# Shaping a nanobody to the helix and strand of a dehydratase

The surface this nanobody covers lies near the N-terminus of a putative pterin-4-alpha-carbinolamine dehydratase from Chlorobiales. It consists of a helix, a short loop and the strand that follows. All structures and binding effects described here are computed, and none is measured.

Target sequence: MKTPLLSDSEIQQQLASLNGWTINGTVLEKKFSFVYKQGEPSPFMRGLFLVERIASLAEAADHHPDITLTYPAVTVQLTTHDSGGLTEKDFALAKRIDLIG

Starting nanobody: QVQLQESGGGLVQPGGSLRLSCAASGLTFYIVSMGWFRQAPGKEREFVAMIYTKDGKTDYADSVKGRFTISRDNGKNTVYLQMDSLKPEDTAVYYCAAILSSDTDSGSRRYTNSWGQGTQVTVSS

Structure prediction before any mutation:
């Protein structure tokens, strides 16, 4: 059984509870930017550490985003392919990701 | 970018009332919904109330239904939260949130959100 799509009002309410996420069509996404700080790992390494934590959350939820790591940034993109859009699974994982930071 | 400024918080006794306001400035014509969230110490932020621009419908958390009323003044892009019959459990920082839509004629859905800095509500005997 496919997870139900959220209505537009449900999407607005769920997005309002998140920090810094954007909806683009059927995709929920956030870009995490890093700048060099003396005494800390490089932006790339801090991004990799974030990717590792996100991957752990995704595995536990059995719901996996597309994750892009670049030198200054990590971009996380969520959608529920089987349902053809945004579902509770996307927002639940995004909420857990927000708690990392 | 939209800026949100909350006001109206304070200290009130149980059973009392407060009215919160949130004024939006900037790209006000693209706000598709506005609402309130709250965060008590040691707890996650939780939904309180939301009002939708399209049809004026409202949603409330079960914990505040019948006690809180959200309303909007479209002429000022201001949302209000009337809080009646306040309880100690309502103590929290209250944040205004707005959902913004992209200003495109293409019909593409692009939503972002913005939060205010919050206003403290304390209900204490």
């Amino acid at each position: 059984m496919k997870t139900p799509l959220l209505s537009d009002s449900e999407i607005q309410q769920q997005l309002a509870s998140l920090n810094g996420w954007t909806i683009n069509g059927t995709v929920l996404e956030k870009k995490f930017s890093f700048v060099y700080k003396q005494g800390e790992p490089s932006p790339f390494m801090r991004g990799l550490f974030l990717v590792e934590r996100i991957a752990s959350l995704a595995e536990a939820a059995d719901h996996h985003p597309d994750i892009t790591l670049t030198y200054p940034a990590v971009t996380v993109q969520l959608t529920t392919h089987d349902s053809g859009g945004l579902t509770e699974k996307d927002f639940a994982l995004a909420k857990r990701i927000d708690l990392i930071g | 970018q939209v800026q949100l400024q909350e006001s109206g918080g304070g200290l009130v006794q149980p059973g009392g009332s407060l009215r919160l306001s949130c004024a939006a400035s900037g790209l006000t014509f693209y706000i598709v919904s506005m609402g309130w969230f709250r965060q008590a110490p040691g707890k996650e932020r939780e939904f309180v109330a939301m009002i939708y621009t399209k049809d004026g419908k409202t949603d409330y958390a079960d914990s505040v239904k019948g006690r809180f009323t959200i309303s909007r003044d479209n002429g000022k892009n201001t949302v209000y939260l009337q809080m009646d019959s306040l309880k100690p459990e309502d103590t929290a920082v209250y944040y205004c949130a707005a959902i913004l839509s992209s200003d495109t004629d293409s019909g593409s859905r692009r939503y972002t959100n913005s939060w205010g800095q919050g206003t403290q509500v304390t209900v204490s005997s």

Numbering is sequential along each chain, with no antibody scheme applied. At the start, the binder's CDR1, CDR2 and framework meet the target helix, D8 to S17, while CDR3 spans the helix and the stretch from T22 to G25. Each variant is built on and compared with the incumbent, the best design so far.

## 1. What does V32A do in CDR1?

It outperforms the starting design in silico and becomes the incumbent. Valine and alanine both only graze the target's Q12, and the binder's R109 loses a hydrogen bond to the backbone of target G25. The contacts do not explain the gain, though a smaller side chain may let CDR1 settle more easily.

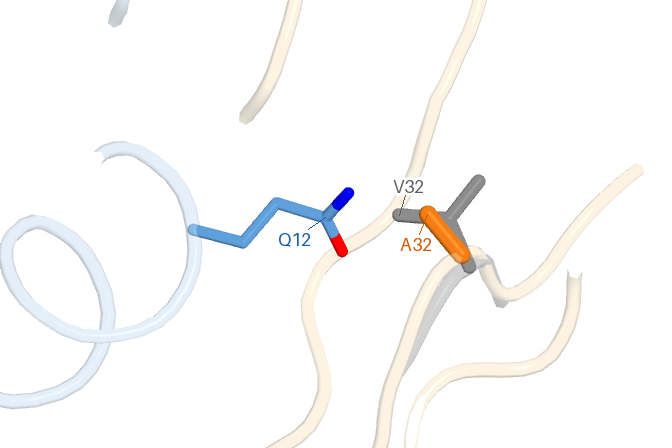
V32A beside target Q12, with the old side chain in gray, the new one in orange and the target in blue. Only one of the repeated predictions is pictured each time, with dashes for its possible hydrogen bonds; the description keeps to bonds found in a majority of the models.

## 2. How do W at 52, T at 108 and L at 111 fare (Y52W, S108T, Y111L)?

The modelled interaction gets stronger, and all three swaps are carried forward. T108 rests against target N24, where serine only brushed G25. L111 keeps the backbone pairing and side-chain contact with target I23, but gives up tyrosine's hydrogen bonds to D8 and Q12 and its contact with I11. W52 still touches target S9, without the hydrogen bond to its backbone or the contact with Q12.

The binder's M50 also leaves target A16. With so much lost, the contacts offer no clear reason for the gain, and no single swap can take the credit.

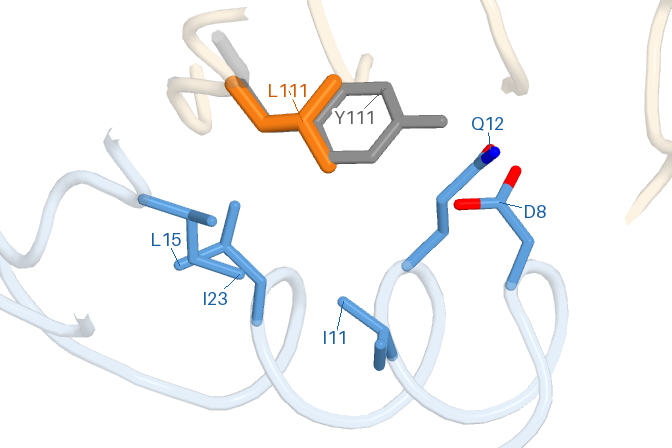
Y111L among target D8, I11, Q12, L15 and I23.

## 3. What follows from D59I, R109K, R110F and L111I?

This variant is far less likely to bind, by the model, and has no reliable placement on the target. In the incumbent, R109 forms a salt bridge with target D8, R110 lies against T22 and L111 pairs with I23, while D59 hardly reaches Q13. Changing three consecutive CDR3 residues may disturb their fit along the strand, even though two swaps are conservative.

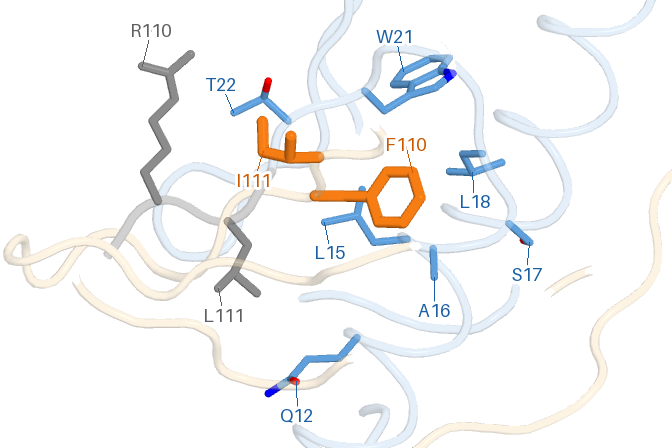
R110F and L111I overlaid on the incumbent's pose, near target Q12, L15, W21 and T22.

## 4. What about D59N, T108D, R109L and R110K?

The variant underperforms in silico. N59 gains a hydrogen bond to target Q13, and K110 keeps the contact with T22. L109 retains the backbone hydrogen bond to G25 but, being uncharged, cannot form the salt bridge with D8. D108 loses threonine's contact with N24. These two losses plausibly outweigh the new bond.

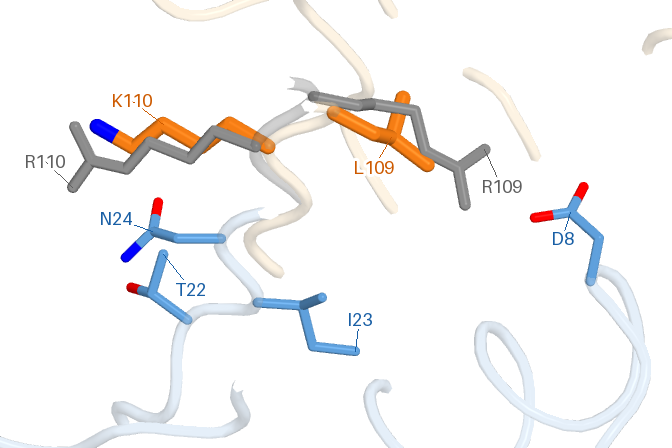
R109L and R110K with target D8, T22, I23 and N24.

## 5. What is the effect of I99Q?

It is predicted to destabilize the complex severely, leaving the binder's position uncertain. The binder's I99 sits against Q12, L15 and A16 on the target helix. A polar amide probably suits this largely nonpolar patch poorly, since burying it without hydrogen-bond partners is costly.

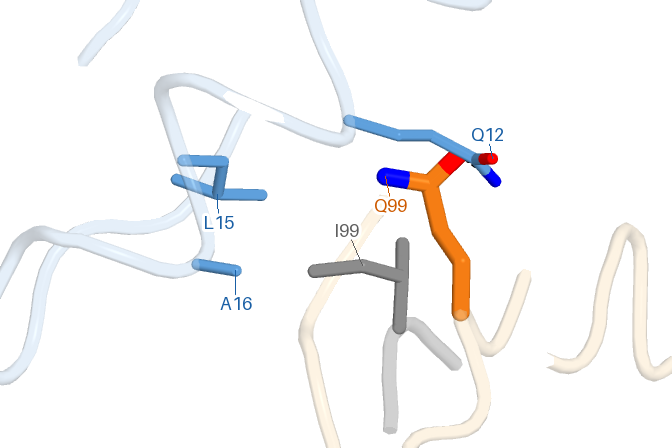
I99Q facing target Q12, L15 and A16.

## 6. And I99V at the same position?

The modelled interaction stays about the same, so the incumbent keeps isoleucine. Valine, one carbon shorter, still meets target Q12 and A16 but no longer reaches L15. Taken with I99Q, this suggests that nonpolar character matters more here than the extra reach.

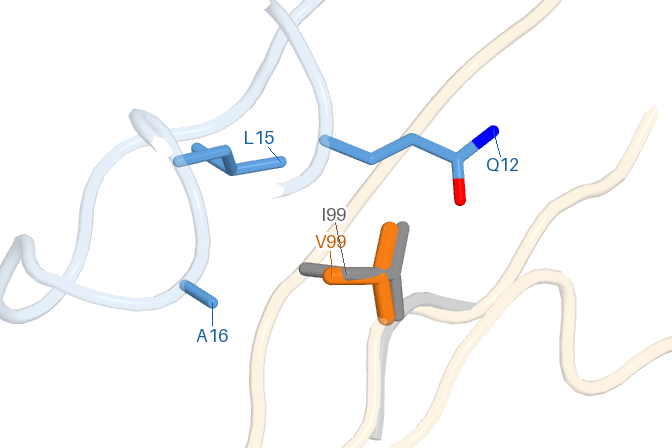
I99V next to target Q12, L15 and A16.

## 7. How does the combination Y30P, W52Y and I99V compare?

It performs on a par with the incumbent in silico and is not kept. Y52 regains the hydrogen bond to the backbone of target S9 and the contact with Q12. V99 again lets go of target L15, which the binder's L111 now touches. Position 30 has no lasting target contact with either residue. The restored contacts bring no net gain in this combination.

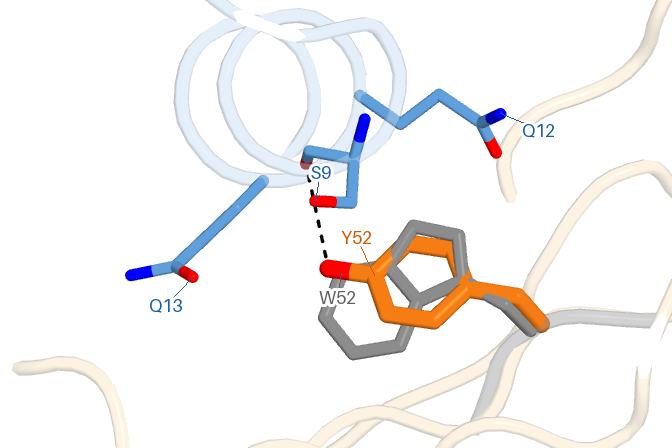
W52Y alongside target S9, Q12 and Q13.

## 8. What happens with S33D, T108S, R109F and N113K?

The modelled interaction gets much weaker, and no dependable complex emerges. The incumbent's S33 hydrogen-bonds to target Q12, and its N113 to the backbone of A16 and L18 at the end of the helix. Charged replacements may fit these close polar contacts badly. F109 also cannot pair with the charge of D8, and S108 lacks the threonine methyl near N24, so the cause is unresolved.

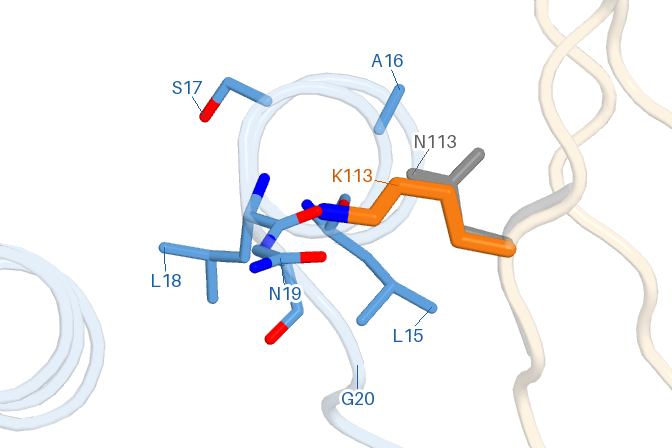
N113K overlaid on the incumbent's pose, near target L15, A16, S17 and L18.

## 9. Does the charge reversal K54E matter?

By the model, the variant is about as likely to bind as the incumbent, which stays. Neither lysine nor glutamate at this CDR2 position holds a steady contact with the target, which probably explains why the sign of the charge matters so little.

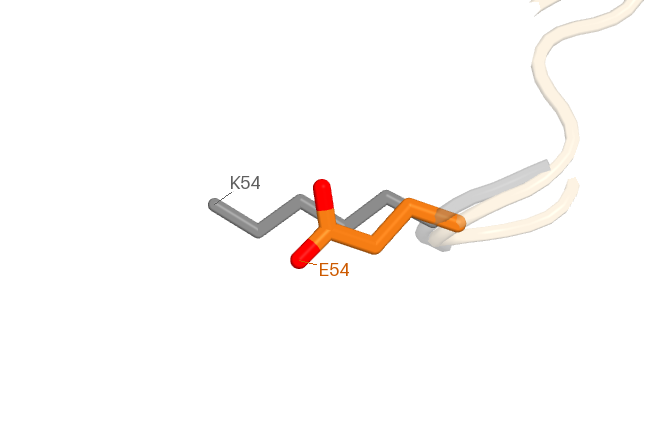
K54E, with no target residue close enough to be drawn.

## 10. What does D105P do within CDR3?

Predicted stability is essentially unchanged, and the swap is not retained. Neither residue engages the target consistently. Proline restricts the backbone, but this part of the binder's loop appears to accommodate it.

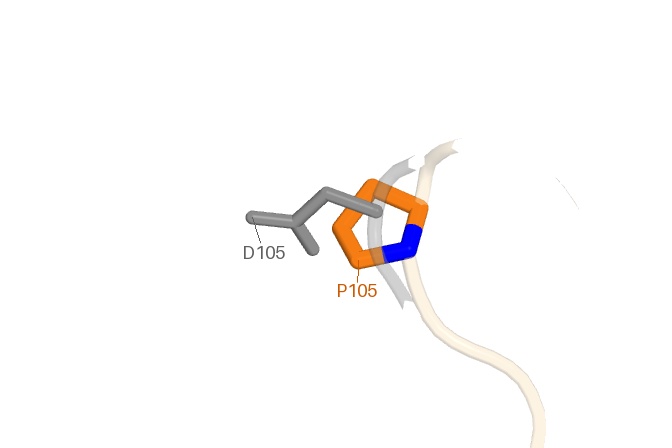
D105P, with no target residue within drawing range.

## 11. What comes of K57G, R109F, R110Y and L111T?

The variant underperforms badly in silico, with no trustworthy binding position. Glycine removes the side chain with which K57 hydrogen-bonds to target S9. In CDR3, aromatic rings replace the arginines that meet D8 and T22, and a small polar residue replaces the leucine against I23. Contacts with both helix and strand are probably lost together.

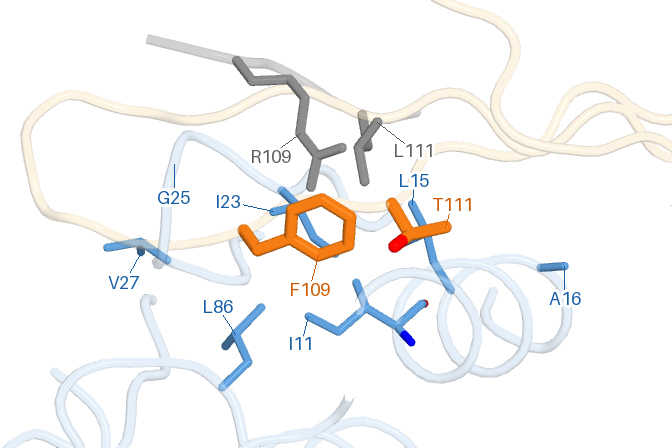
R109F and L111T overlaid on the incumbent's pose, near target I11, L15, I23 and G25.

## 12. Where do S33Q, T104V, R109K and L111K lead?

Binding becomes far less likely, by the model, which cannot place the nanobody with confidence. K111 would bring a charge next to the target's nonpolar I23, and Q33 may be too long for serine's hydrogen bond to Q12. K109 keeps a positive charge but may meet D8 differently from arginine. T104 only skims N24, making its swap a less obvious cause.

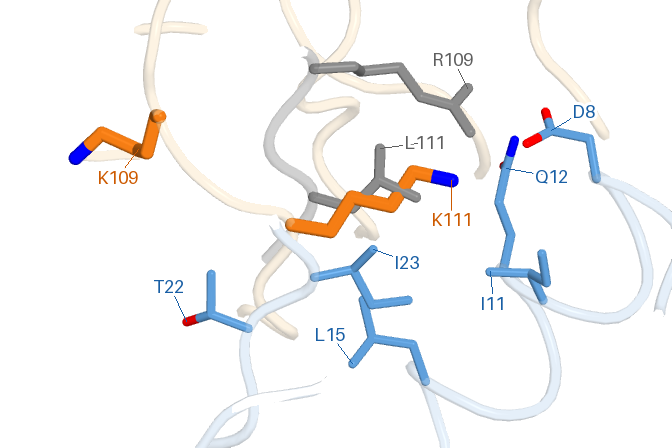
L111K and R109K overlaid on the incumbent's pose, near target D8, I11, Q12 and I23.

## 13. How does the binder respond to K57N, I99G, T104P and L111E?

These swaps are predicted to destabilize the complex greatly, and the docking is unresolved. G99 has no side chain to cover target L15 and A16, while E111 puts an acid where leucine meets I23. Losing both nonpolar contacts is a plausible cause. The shorter N57 may also miss target S9, and P104 may reshape the loop.

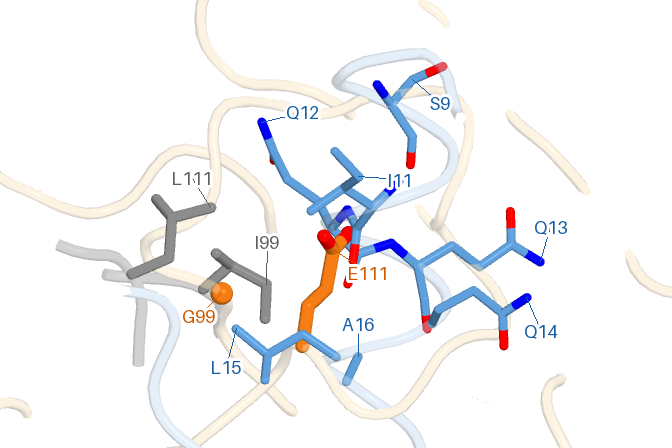
L111E and I99G overlaid on the incumbent's pose, near target I11, Q12, L15 and A16.

## 14. What do S33Y, R110T and L111V do together?

The modelled interaction weakens sharply, leaving no credible arrangement to inspect. Tyrosine adds a large ring where serine bonds to target Q12. T110 and V111 are shorter than the residues lying against target T22 and I23. Crowding at the helix, looser contact with the strand or both could be responsible.

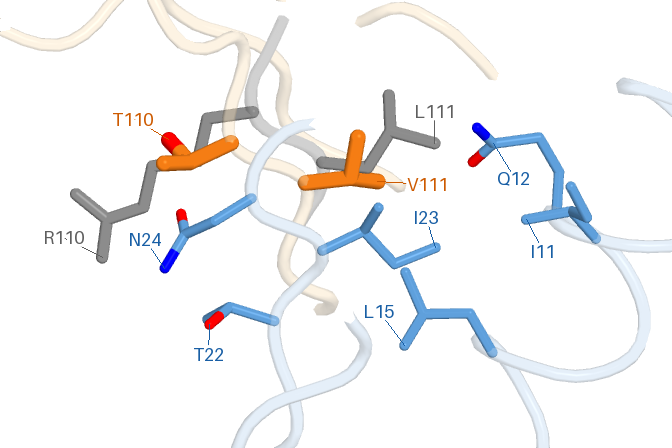
L111V and R110T with target L15, T22, I23 and N24.

## 15. What is the result of K57Q, R109T, L111T and N113F?

In silico, this variant falls far short of the incumbent and finds no settled position. T109 has no charge to offer target D8, T111 offers less nonpolar surface to I23, and F113 lacks the amide that bonds to the target backbone. Q57 alters the partner of S9 as well, so the loss cannot be pinned on one swap.

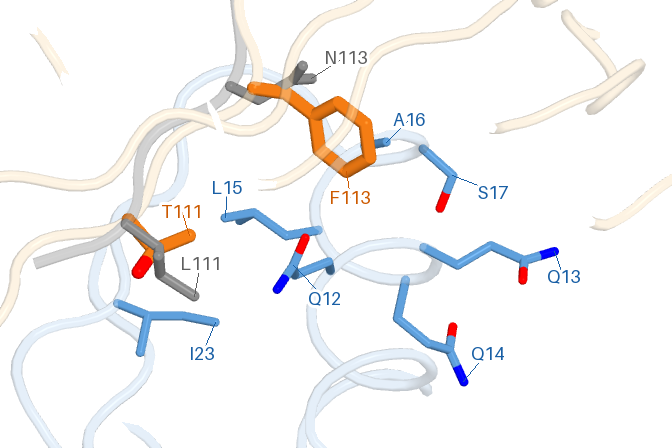
N113F and L111T overlaid on the incumbent's pose, near target L15, A16, S17 and I23.

## 16. How do D59G, L111Y, T112Y and N113L play out?

The variant is much less likely to bind, by the model, and its orientation is uncertain. Tyrosine at 111 is compatible with the starting complex, and D59 scarcely meets target Q13, so suspicion falls more on the other swaps. Y112 is much bulkier than the threonine against target T22. L113 resembles asparagine in size but has no side-chain hydrogen bonds to offer A16 or L18.

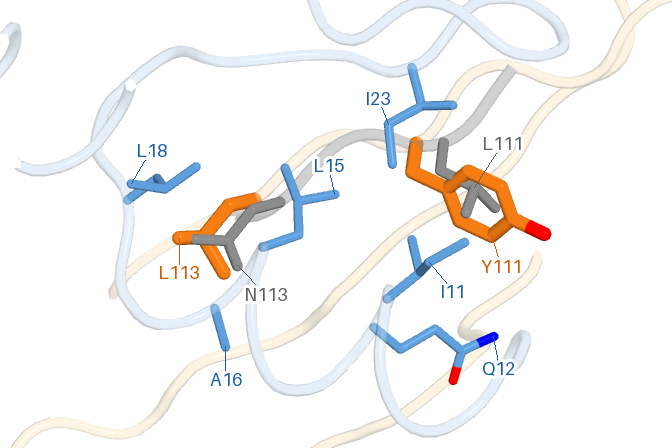
L111Y and N113L among target I11, L15, A16, L18 and I23.

## 17. What does A32Y do on its own?

A large destabilization is predicted, and the binder no longer docks convincingly. A32 has only marginal contact with target Q12, so there is little direct interaction to lose. Alanine outperforms valine here in silico and tyrosine does far worse, which suggests limited room, either at the interface or within the nanobody.

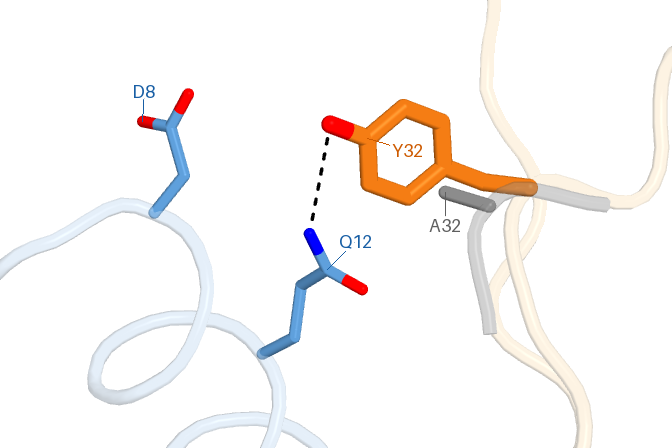
A32Y near target D8 and Q12.

## 18. How do W52Y, I99V, S101E and T104L compare with the incumbent?

The modelled interaction gets stronger, and this variant takes over with all four swaps. Y52 hydrogen-bonds to the backbone of target S9 and leans on Q12, V99 covers Q12 and A16, and the binder's M50 regains contact with A16. Position 101 makes no steady target contact, and L104, like threonine, only brushes N24.

W52Y and I99V give no net gain alongside Y30P in variant 7. The difference may therefore involve S101E, T104L or keeping Y30, but their contacts do not show how.

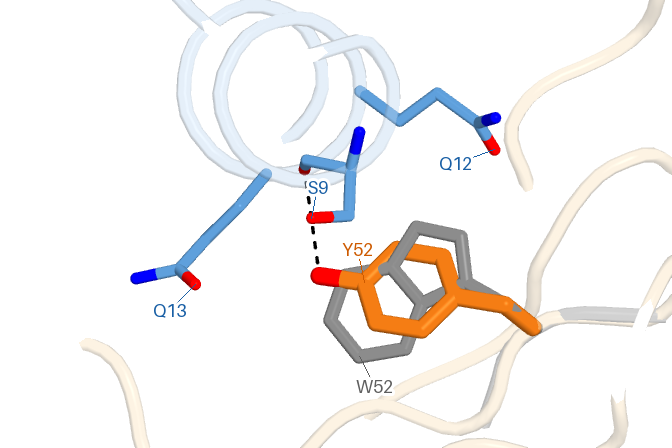
W52Y with target S9, Q12 and Q13.

## 19. What changes with A97R, V99I, R109K and T112P?

The variant underperforms the new incumbent by a wide margin in silico, with no reliable docking. Isoleucine at 99 fits earlier incumbents and is an unlikely cause. R97 puts a long charged chain where alanine just reaches target A16, and K109 alters the salt-bridge partner of D8. P112 may distort the backbone beside the pairing between binder L111 and target I23.

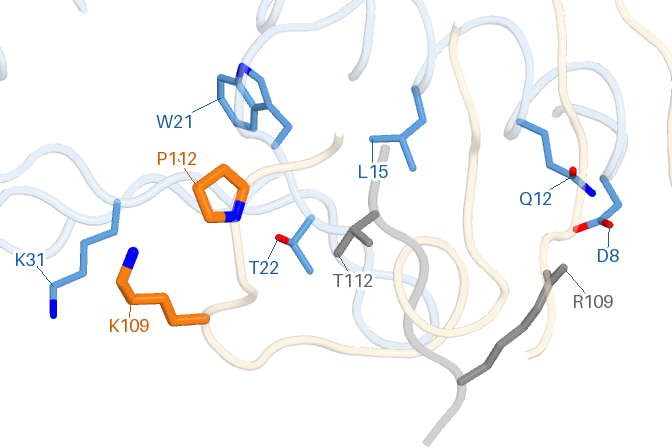
R109K and T112P overlaid on the incumbent's pose, near target D8, L15, W21 and T22.

## What does this target want from a binder?

The best design overall is variant 18, which carries V32A, I99V, S101E, T104L, S108T and Y111L, with position 52 back to tyrosine. It far outperforms the starting design in silico, and its interface is predicted with confidence.

Final nanobody: QVQLQESGGGLVQPGGSLRLSCAASGLTFYIASMGWFRQAPGKEREFVAMIYTKDGKTDYADSVKGRFTISRDNGKNTVYLQMDSLKPEDTAVYYCAAVLESDLDSGTRRLTNSWGQGTQVTVSS

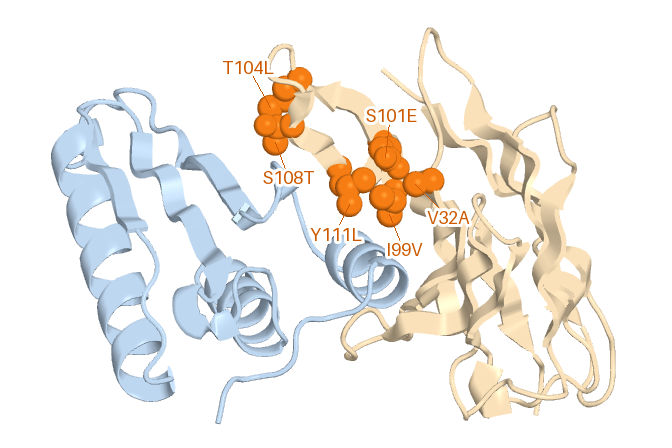
The whole final complex, with the target in pale blue, the binder in pale orange and side chains that differ from the start as orange spheres.

Along the target strand, the predictions favor a CDR3 that pairs backbone to backbone with I23 and G25. The binder's L111 supplies a nonpolar side chain against I23, R110 and T112 meet T22, and T108 meets N24. Arginine at 109 forms the salt bridge with target D8, and asparagine at 113 bonds to the backbone of L15 and L18.

On the helix, they favor valine or isoleucine at binder position 99, a small residue at 32 and serine at 33 to bond with target Q12. Tyrosine or tryptophan at 52 covers S9, while F37, F47, M50 and W115 lie against Q13, A16 and S17. Away from the target, K54E and D105P make little predicted difference.

The clearest things to avoid, by the model, are a bulky ring at 32 and a polar side chain such as glutamine at 99, each shown by a single swap. Replacing S33, R109, L111 or N113 in the incumbent also looks risky, although that evidence comes entirely from variants with several swaps.